The target is a phosphoglycerate mutase from Pseudomonadota. Our site lies near its C-terminus, where an extended stretch of chain runs into a short helix and a loop. Against it sits a 64-residue minibinder with three helices.

The target sequence: MSEILIFRHGPTVWNAEKRMQGRSDISLSGQGIETVKKWQLPKEWMDVSWYVSPLQRAQETAKLLGRKKFKTDPLLIEMSWGNWEGQRLPELREKLGPEMEKMEALGLDLCPPDGESPRDVQERLKPFLGRIAKSNQSIVSVSHKGVLRALYAAATNWDMRGKPKEKIRDNCAHLFQISSAGKISVKTMNISLLSSIDFFPRPTKLSNPSEEAL

The starting binder: KSMKEKVKEVVKYAEEMGFSPEEVIEAIRRFKEEKKEEGIKLPPEMEELAERILELYEEILRKK

Here is the predicted structure of the unmutated complex.
């Protein structure tokens, strides 16, 4: 049985501005770099193979965590938000009004114009999960909120309509198990990436605009 | 790093920042409560570190 420890990249300027990023190749913000520098993974995970989304923000996150060598995998790229990329989510919701509400209610089948649905993401993740299952190796992945949500939905049979059983938090790693047959399940969600310095108040605050994204 | 070394690092940081023993205990308890309320799991090593720091500072207060 293989395990995947997966987490979202560090903060970007577009996260702070509540802009949908998708496949747009936005780098970590200066504050995002400082945030990731303070993250710590459990020691046993630093020596496994790392698979990272090809987008700069994910690769930068892995490098800042001390990974000199990792594999990029295009199947881990963020859900495409198509024509919505670059737009601020609150403004898009206001502009589209009830139509946006109907689209967001589609759950797994929400598909921005020229984009992907979470179901499309689940389908493209199957070959990646199959390779990890066959390897019988535990791995780390650095990816995106859209991928995490799609993966969690597959692991819990959640149709992405309504709230998930567990909120998928930033600054956390999420541990999944993969059977030899490639079936994904949750082992532990929301394992803190924070370090002992975070016991005490700090001046830097993480942005959470993506928690409002689909 | 060993757990003993990690404890020393936290103590050094708290002293450099001027936290009293009461303030250290309060900060760690608030941190743990906030993460629990958020449904965030601390790694076992971090849980052990927090407990050892609490024990150390609680002992300091009991001897005064």
């Amino acid at each position: 049985m293989s395990e995947i420890l997966i987490f979202r990249h560090g903060p970007t300027v577009w996260n702070a501005e509540k802009r949908m990023q998708g496949r747009s190749d936005i780098s970590l913000s200066g504050q995002g770099i400082e945030t990731v520098k303070k993250w710590q993974l459990p020691k046993e995970w630093m020596d496994v193979s790392w698979y990272v989304s090809p987008l700069q923000r994910a690769q930068e996150t892995a490098k800042l965590l001390g990974r000199k060598k990792f594999k990029t995998d295009p199947l881990l790229i963020e859900m495409s938000w198509g024509n919505w990329e670059g737009q601020r989510l609150p403004e898009l919701r206001e502009k589209l009004g009830p139509e946006m509400e109907k689209m967001e209610a589609l759950g797994l089948d929400l598909c921005p114009p020229d984009g992907e649905s979470p179901r499309d993401v689940q389908e493209r993740l199957k070959p990646f999960l199959g390779r990890i299952a066959k390897s019988n190796q535990s791995i780390v992945s650095v990816s995106h909120k859209g991928v995490l949500r799609a993966l969690y939905a597959a692991a819990t049979n959640w149709d992405m309509r309504g709230k998930p059983k567990e909120k998928i938090r930033d600054n956390c790693a999420h541990l999944f198990q993969i059977s030899s047959a490639g079936k994904i399940s949750v082992k532990t969600m929301n394992i803190s990436l924070l370090s002992s310095i975070d016991f005490f108040p700090r001046p830097t605050k993480l942005s959470n605009p993506s928690e409002e994204a689909l | 790093k060993s757990m003993k070394e990690k404890v020393k690092e936290v103590v050094k940081y708290a002293e450099e920042m001027g936290f009293s023993p009461e303030e250290v205990i309060e900060a760690i308890r608030r941190f743990k409560e906030e993460k629990k309320e958020e449904g965030i799991k601390l790694p076992p090593e971090m849980e052990e570190l927090a407990e050892r720091i609490l024990e150390l500072y609680e002992e300091i207060l009991r001897k005064k």

Every structure and outcome here is computed, with predicted complexes scored at their interface, and nothing is measured. Each candidate carries one or more swaps in the binder and is compared with the incumbent, the best design so far.

## Candidate 1

We begin with K1Q/F31W/E38Y/K41L. Binder K1 hydrogen-bonds to target K43, F31 rests on target L194, D198 and F199, and E38 lies against target R169, with a hydrogen bond involving backbone. Binder K41 makes a salt bridge to target E166 and pairs its backbone with N190 and S192.

By the score, this candidate is far inferior. It has no reliable predicted pose, so we cannot read new contacts or single out a swap.

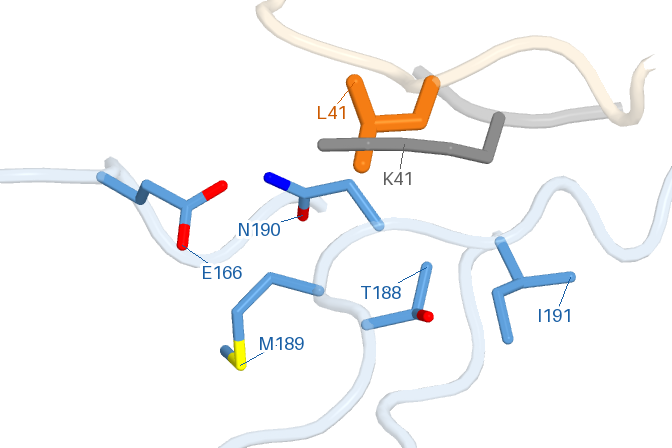
K41L near target E166, T188 and N190, with the old side chain gray, the new one orange and target residues blue. In every panel, a dashed line is a polar contact in that particular model; a bond that most other predictions lack is treated as absent in the text.

## Candidate 2

In K8E/A27P/K35M/K41P, binder K8 has no lasting target contact, A27 touches target F200, K35 grazes L194, and K41 again gives up its place.

The result is far inferior, with no dependable pose. The prolines are plausible suspects: lacking a backbone NH, they could disrupt the second helix at 27 and the backbone pairing at 41.

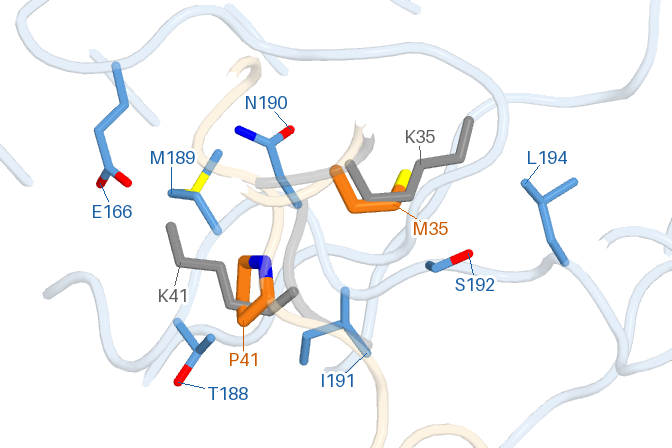
K41P and K35M, laid onto the earlier pose, near target E166, N190, S192 and L194.

## Candidate 3

F31L/I40F/K41W/P43L changes F31 and three positions in the loop that follows. There, binder I40 lies against target R169, C172 and S192, K41 pairs with the target backbone, and P43 touches I191.

This one scores as far inferior, and its placement is uncertain. Larger side chains may crowd a loop that runs so close to the target.

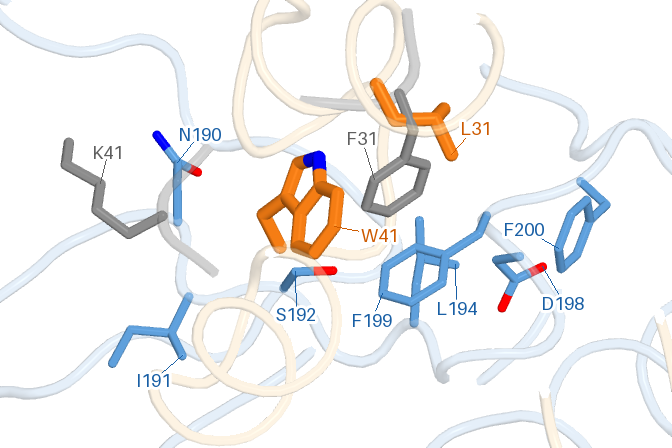
K41W and F31L, overlaid on the earlier pose, beside target N190, S192, L194 and F199.

## Candidate 4

Next comes Y13R/E38L. Binder Y13 covers target I197 and F200, while E38 meets R169.

The pair is far inferior by the score and yields no trustworthy pose. Either removing an aromatic ring from a nonpolar patch or removing an acid beside an arginine could be responsible.

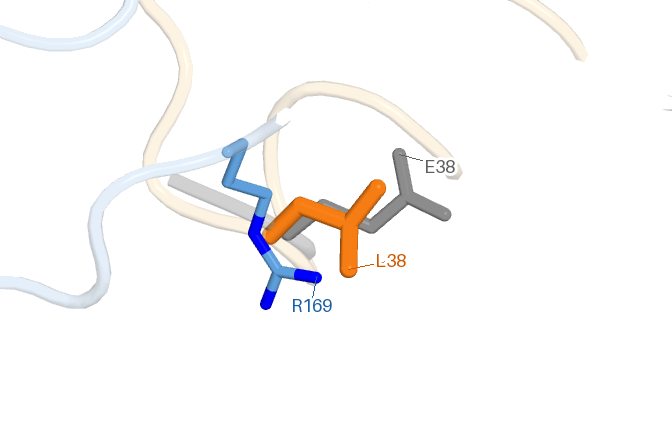
E38L, placed on the earlier pose, next to target R169.

## Candidate 5

L49N is a single swap in the binder's third helix, where the leucine packs against target F199.

On its own, it makes the design far inferior, and the complex is no longer predicted with confidence. Asparagine is polar and a poor helix former, so the likely lesson is that F199 needs a hydrophobic neighbour on a stable helix.

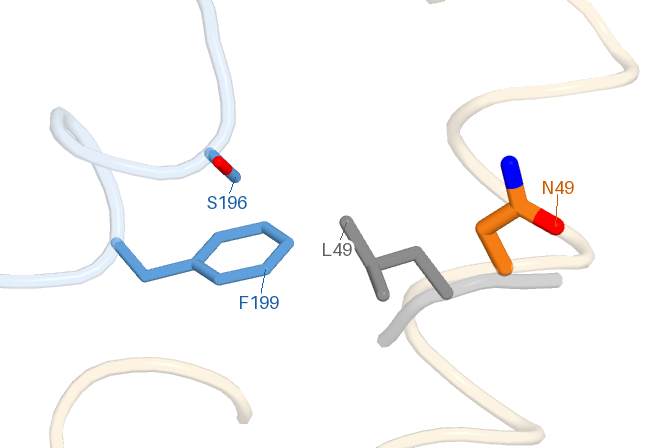
L49N, superimposed on the earlier pose, with target S196 and F199.

## Candidate 6

Y13E puts an acid in place of the binder ring lying over target I197 and F200.

The score marks it far inferior, and no convincing pose emerges. This isolates position 13. With arginine also faring badly in company, the inference is that this patch prefers a broad, uncharged surface to either charge.

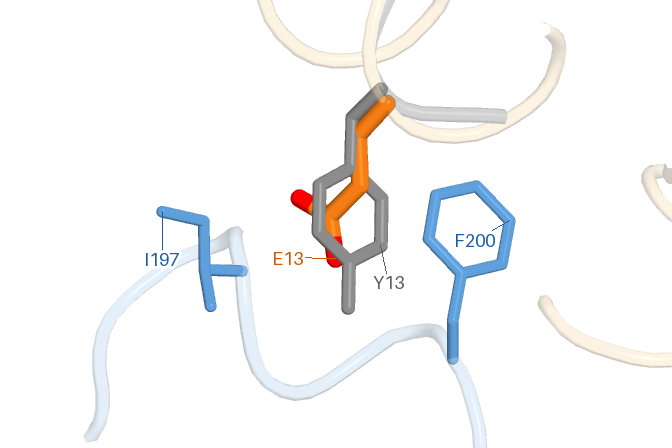
Y13E beside target I197 and F200.

## Candidate 7

Consider A14L/K35M/K41E/P43S. Binder A14 touches target F200, K35 brushes L194, K41 bridges to E166, and P43 sits on I191.

The candidate comes out far inferior, without a settled pose. A glutamate at 41 could repel target E166, and leucine might crowd F200, but neither idea is tested alone.

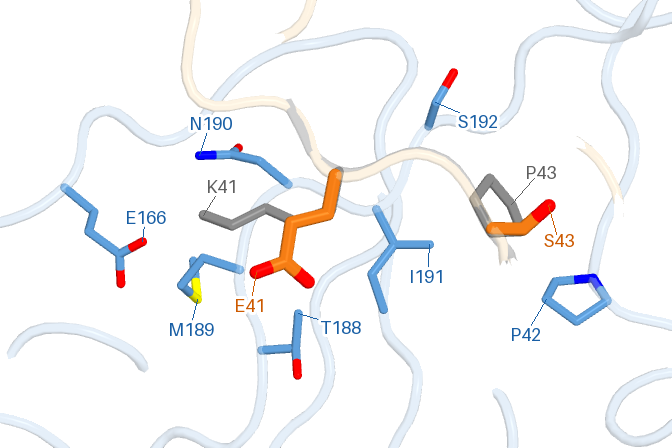
K41E and P43S, laid onto the earlier pose, near target E166, N190 and I191.

## Candidate 8

V10T/A27S adds a hydroxyl at two binder positions that both touch target F200.

By the score it is far superior, and it becomes the incumbent. Binder T10 still touches F200 and now also meets target S196, with a hydrogen bond. S27 hydrogen-bonds to the backbone of target F199, and binder I28 gains contact with F200. Small hydroxyl side chains probably suit these spots because they reach polar partners with little added bulk. We cannot divide the credit between them.

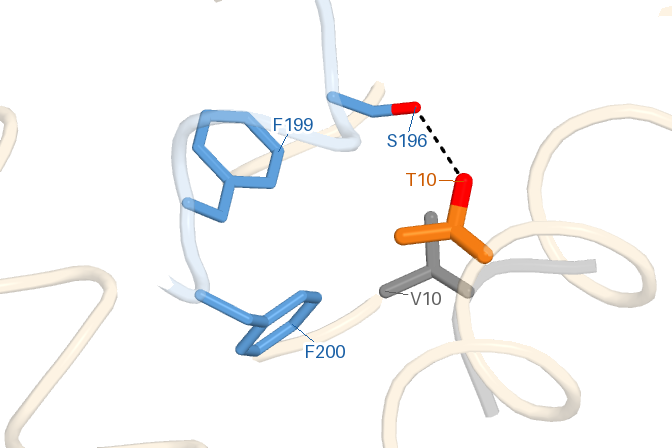
V10T among target S196, F199 and F200.

## Candidate 9

With E38K/M46S, we change the binder's acid beside target R169 and the methionine spanning target L194, S195 and F199.

This is far inferior to the incumbent, and the pose is unreliable. Lysine would bring like charges together, while serine would leave much of the methionine's space empty. Either could matter.

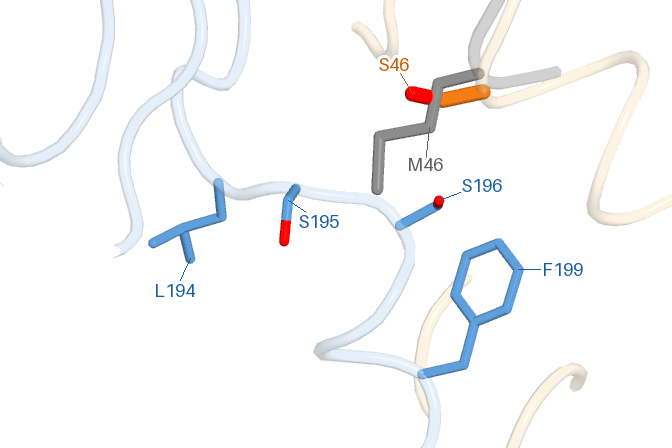
M46S facing target L194, S195 and F199.

## Candidate 10

M17Y/L49W introduces two aromatic rings. In the incumbent, binder M17 leans on target R202 and L49 on F199.

The score rates it far inferior, with no credible placement. Tryptophan may be too large for the space by F199, although the tyrosine could also be to blame.

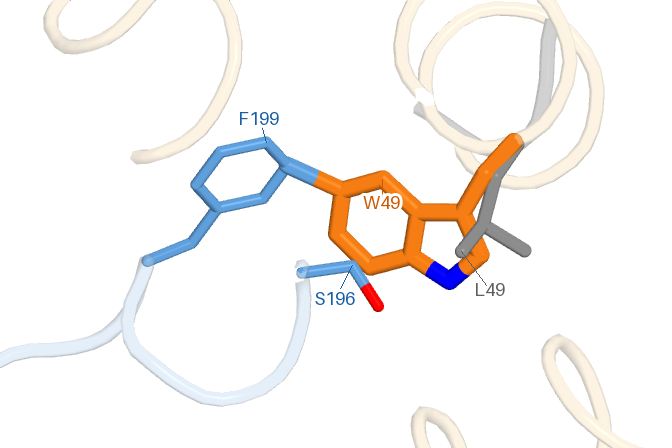
L49W near target S196 and F199.

## Candidate 11

I53V trims a residue in the binder's third helix that has no consistent target contact.

The score is essentially unchanged, and the incumbent stays. Valine makes no consistent contact either, so the missing carbon seems to matter little here.

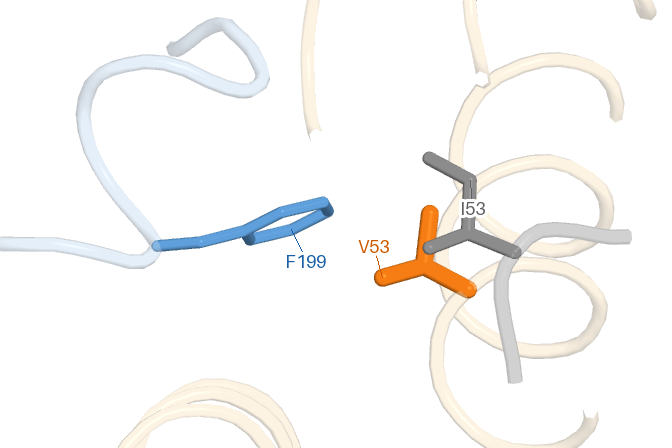
I53V with target F199.

## Candidate 12

M17E/S27A/P43N/A50I alters binder M17 on target R202, S27 at the F199 backbone, P43 on I191, and A50 against F199.

The outcome is inferior by the score. E17 finds no steady partner, A27 touches F200 but cannot keep the hydrogen bond, and N43 shifts from I191 to target P42. I50 stays on F199 and T10 gains contact there, but binder I28, M46 and L49 lose their contacts with F200, L194 and F199, respectively. The cost probably reflects this general loosening.

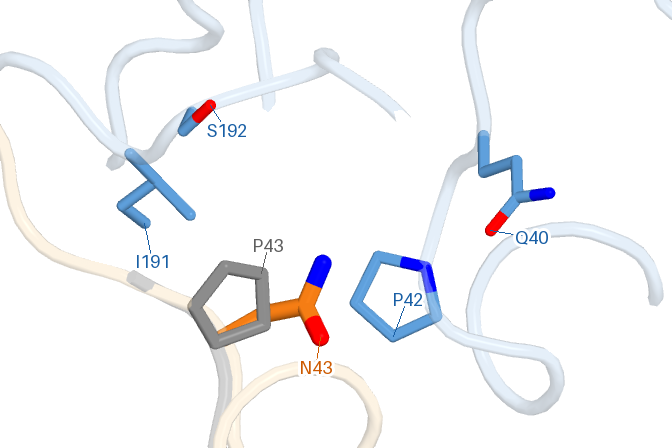
P43N amid target Q40, P42, I191 and S192.

## Candidate 13

Now take K1A/F19L/F31L/E38D. Binder K1 only skims target K43, F19 touches F200, F31 spans L194, D198 and F199, and E38 meets R169.

Here the design is far inferior. A1 has no steady contact, L19 keeps F200, and L31 reaches only F199. Binder T10 loses its hydrogen bond to target S196. D38 adds a salt bridge to R169 and Y13 a hydrogen bond to R202, but these apparently cannot make up for what is lost.

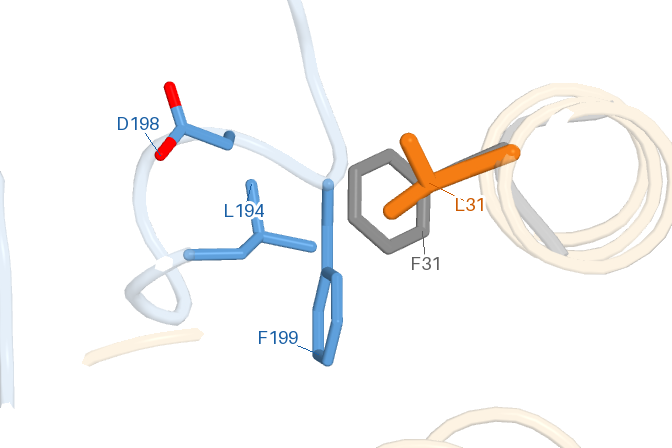
F31L against target L194, D198 and F199.

## Candidate 14

F31M/I40V/M46F/I53F exchanges hydrophobic residues for others. Binder F31 and M46 share target L194 and F199, I40 sits by R169, C172 and S192, and I53 has no steady contact.

It proves far inferior by the score, and no pose can be trusted. Being nonpolar is evidently not enough, which suggests that shape matters too.

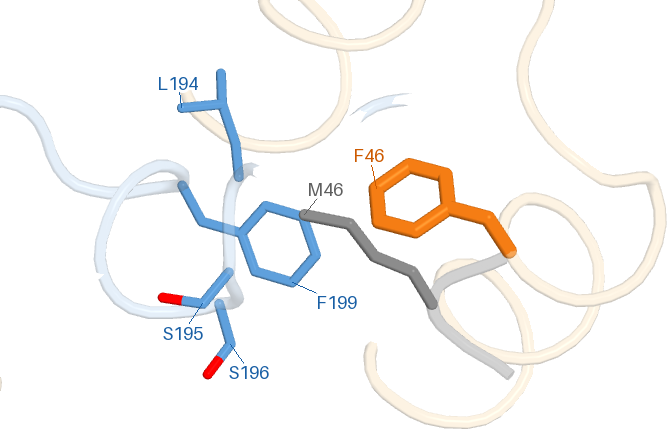
M46F, overlaid on the earlier pose, with target L194, S195 and F199.

## Candidate 15

In A14S/F19Y/F31L/P43A, binder A14 and F19 both start on target F200, F31 on L194, D198 and F199, and P43 on I191.

The score finds this inferior. S14 keeps F200, Y19 adds P201, and S27 gains contacts with both. L31 keeps all three partners this time, so leucine there does not always shrink the footprint. However, A43 only grazes target P42 and I191, binder T10 loses its hydrogen bond, I28 leaves F200, and M46 leaves L194. Those losses may outweigh the gains.

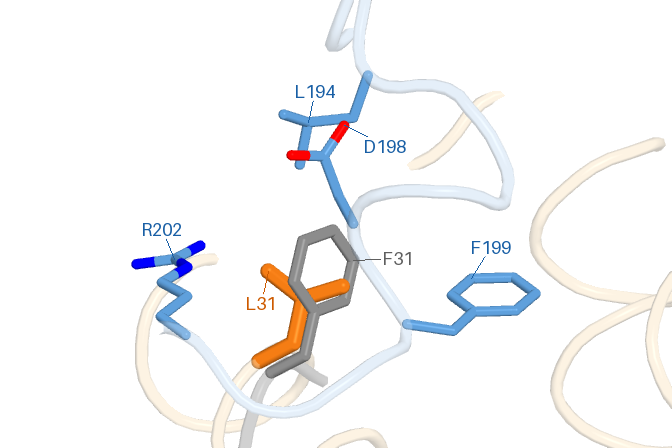
F31L with target L194, D198, F199 and R202.

## Candidate 16

K41I replaces just the binder lysine that bridges to target E166 and pairs with the N190 and S192 backbone.

This candidate is superior by the score and takes over as incumbent. The salt bridge goes, the backbone pairing stays, and I41 packs against target T188. Isoleucine's branched side chain favors an extended backbone and may steady that pairing. The salt bridge is thus dispensable in the model, while the earlier replacements at 41 all came with other swaps and cannot be judged alone.

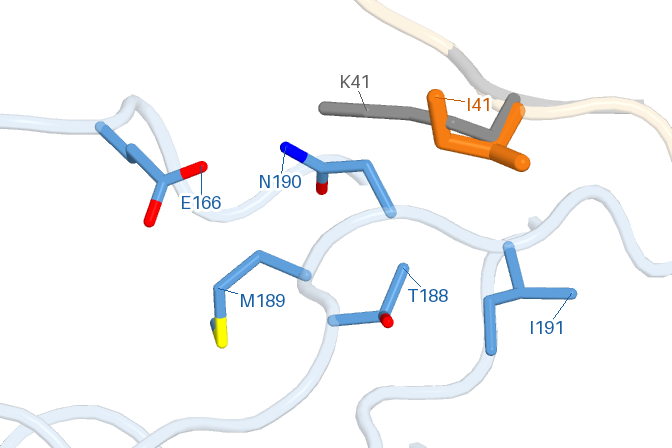
K41I near target E166, T188 and N190.

## Candidate 17

F19Y/V24A/I28V/M46L reshapes the surface around the target's two phenylalanines. Binder F19 and V24 touch F200, I28 touches both F199 and F200, and M46 covers L194, S195 and F199.

The combination scores as superior and is our new incumbent. Y19 packs on F200 and P201 and hydrogen-bonds to the P201 backbone. A24 and V28 keep their partners, and L46 trades L194 for S196. Binder S27 now touches F200 and I53 reaches F199, though I41 loses T188. Smaller side chains may let the rings settle in more closely, but no swap is isolated, and F19Y also appears in an inferior candidate.

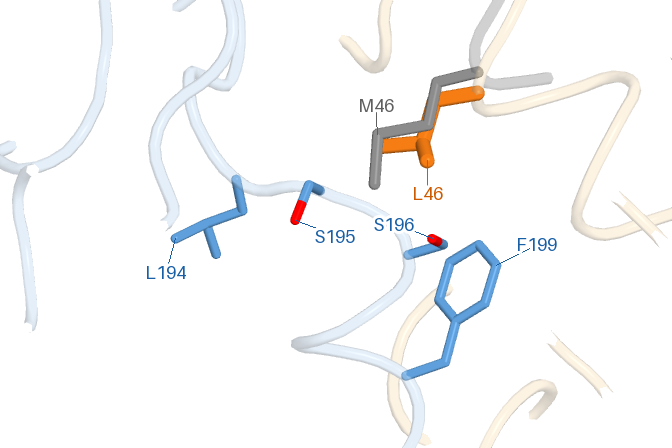
M46L beside target L194, S195, S196 and F199.

## Candidate 18

Y13W/A14Y/I40E/P43Y changes two regions. Binder Y13 covers target I197 and F200, A14 touches F200, I40 lies on R169, C172 and S192, and P43 meets I191 and S192.

By the score it is far inferior, with no reliable pose. Larger rings may not fit these close contacts, and glutamate may be poorly accommodated where isoleucine packs.

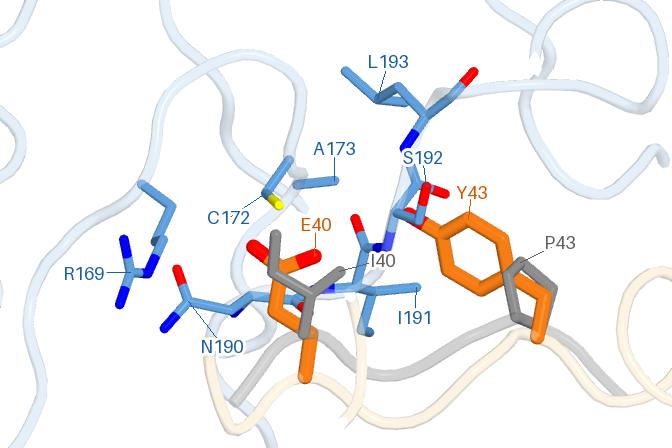
P43Y and I40E, laid onto the earlier pose, near target R169, C172, I191 and S192.

## What this target wants

The best design overall is candidate 17, which carries V10T/F19Y/V24A/A27S/I28V/K41I/M46L. It is far superior to the start by the score, and its interface is confidently predicted.

Its sequence: KSMKEKVKETVKYAEEMGYSPEEAIESVRRFKEEKKEEGIILPPELEELAERILELYEEILRKK

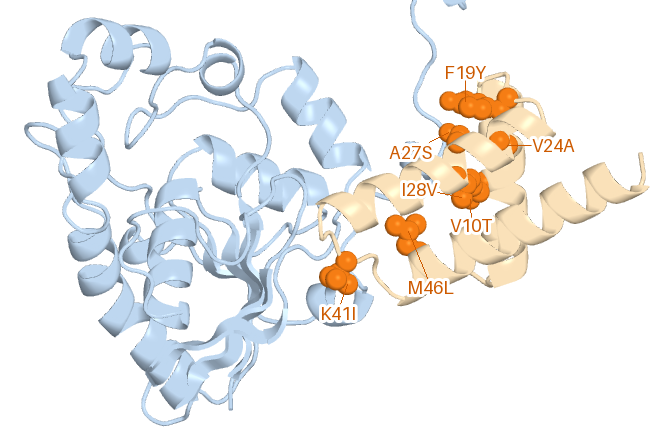
The whole final complex, with the target pale blue, the binder pale orange and side chains that differ from the start as orange spheres.

The predictions favor a close, mostly nonpolar fit around target F199 and F200. Binder V28, F31, L46, L49, A50 and I53 surround F199, while Y13, Y19 and the small residues at 10, 14, 24, 27 and 28 meet F200. The clearest preferences, each from a single swap, are tyrosine over glutamate at 13 and leucine over asparagine at 49.

At the edges, the predictions favor hydroxyls that reach the target backbone: binder S27 to F199 and Y19 to P201. T10 arrives with a large gain, although its hydrogen bond to target S196 is absent from the final model.

In the binder's loop, they favor isoleucine at 41, with its backbone paired to target N190 and S192. E38 and I40 remain beside target R169, and P43 on I191. Every candidate changing these three, or F31, is inferior, though always with other swaps present.

The things to avoid, on these predictions, are charged or strongly polar side chains on the hydrophobic patch and, less certainly, extra bulk at close contacts or proline where a backbone NH is needed.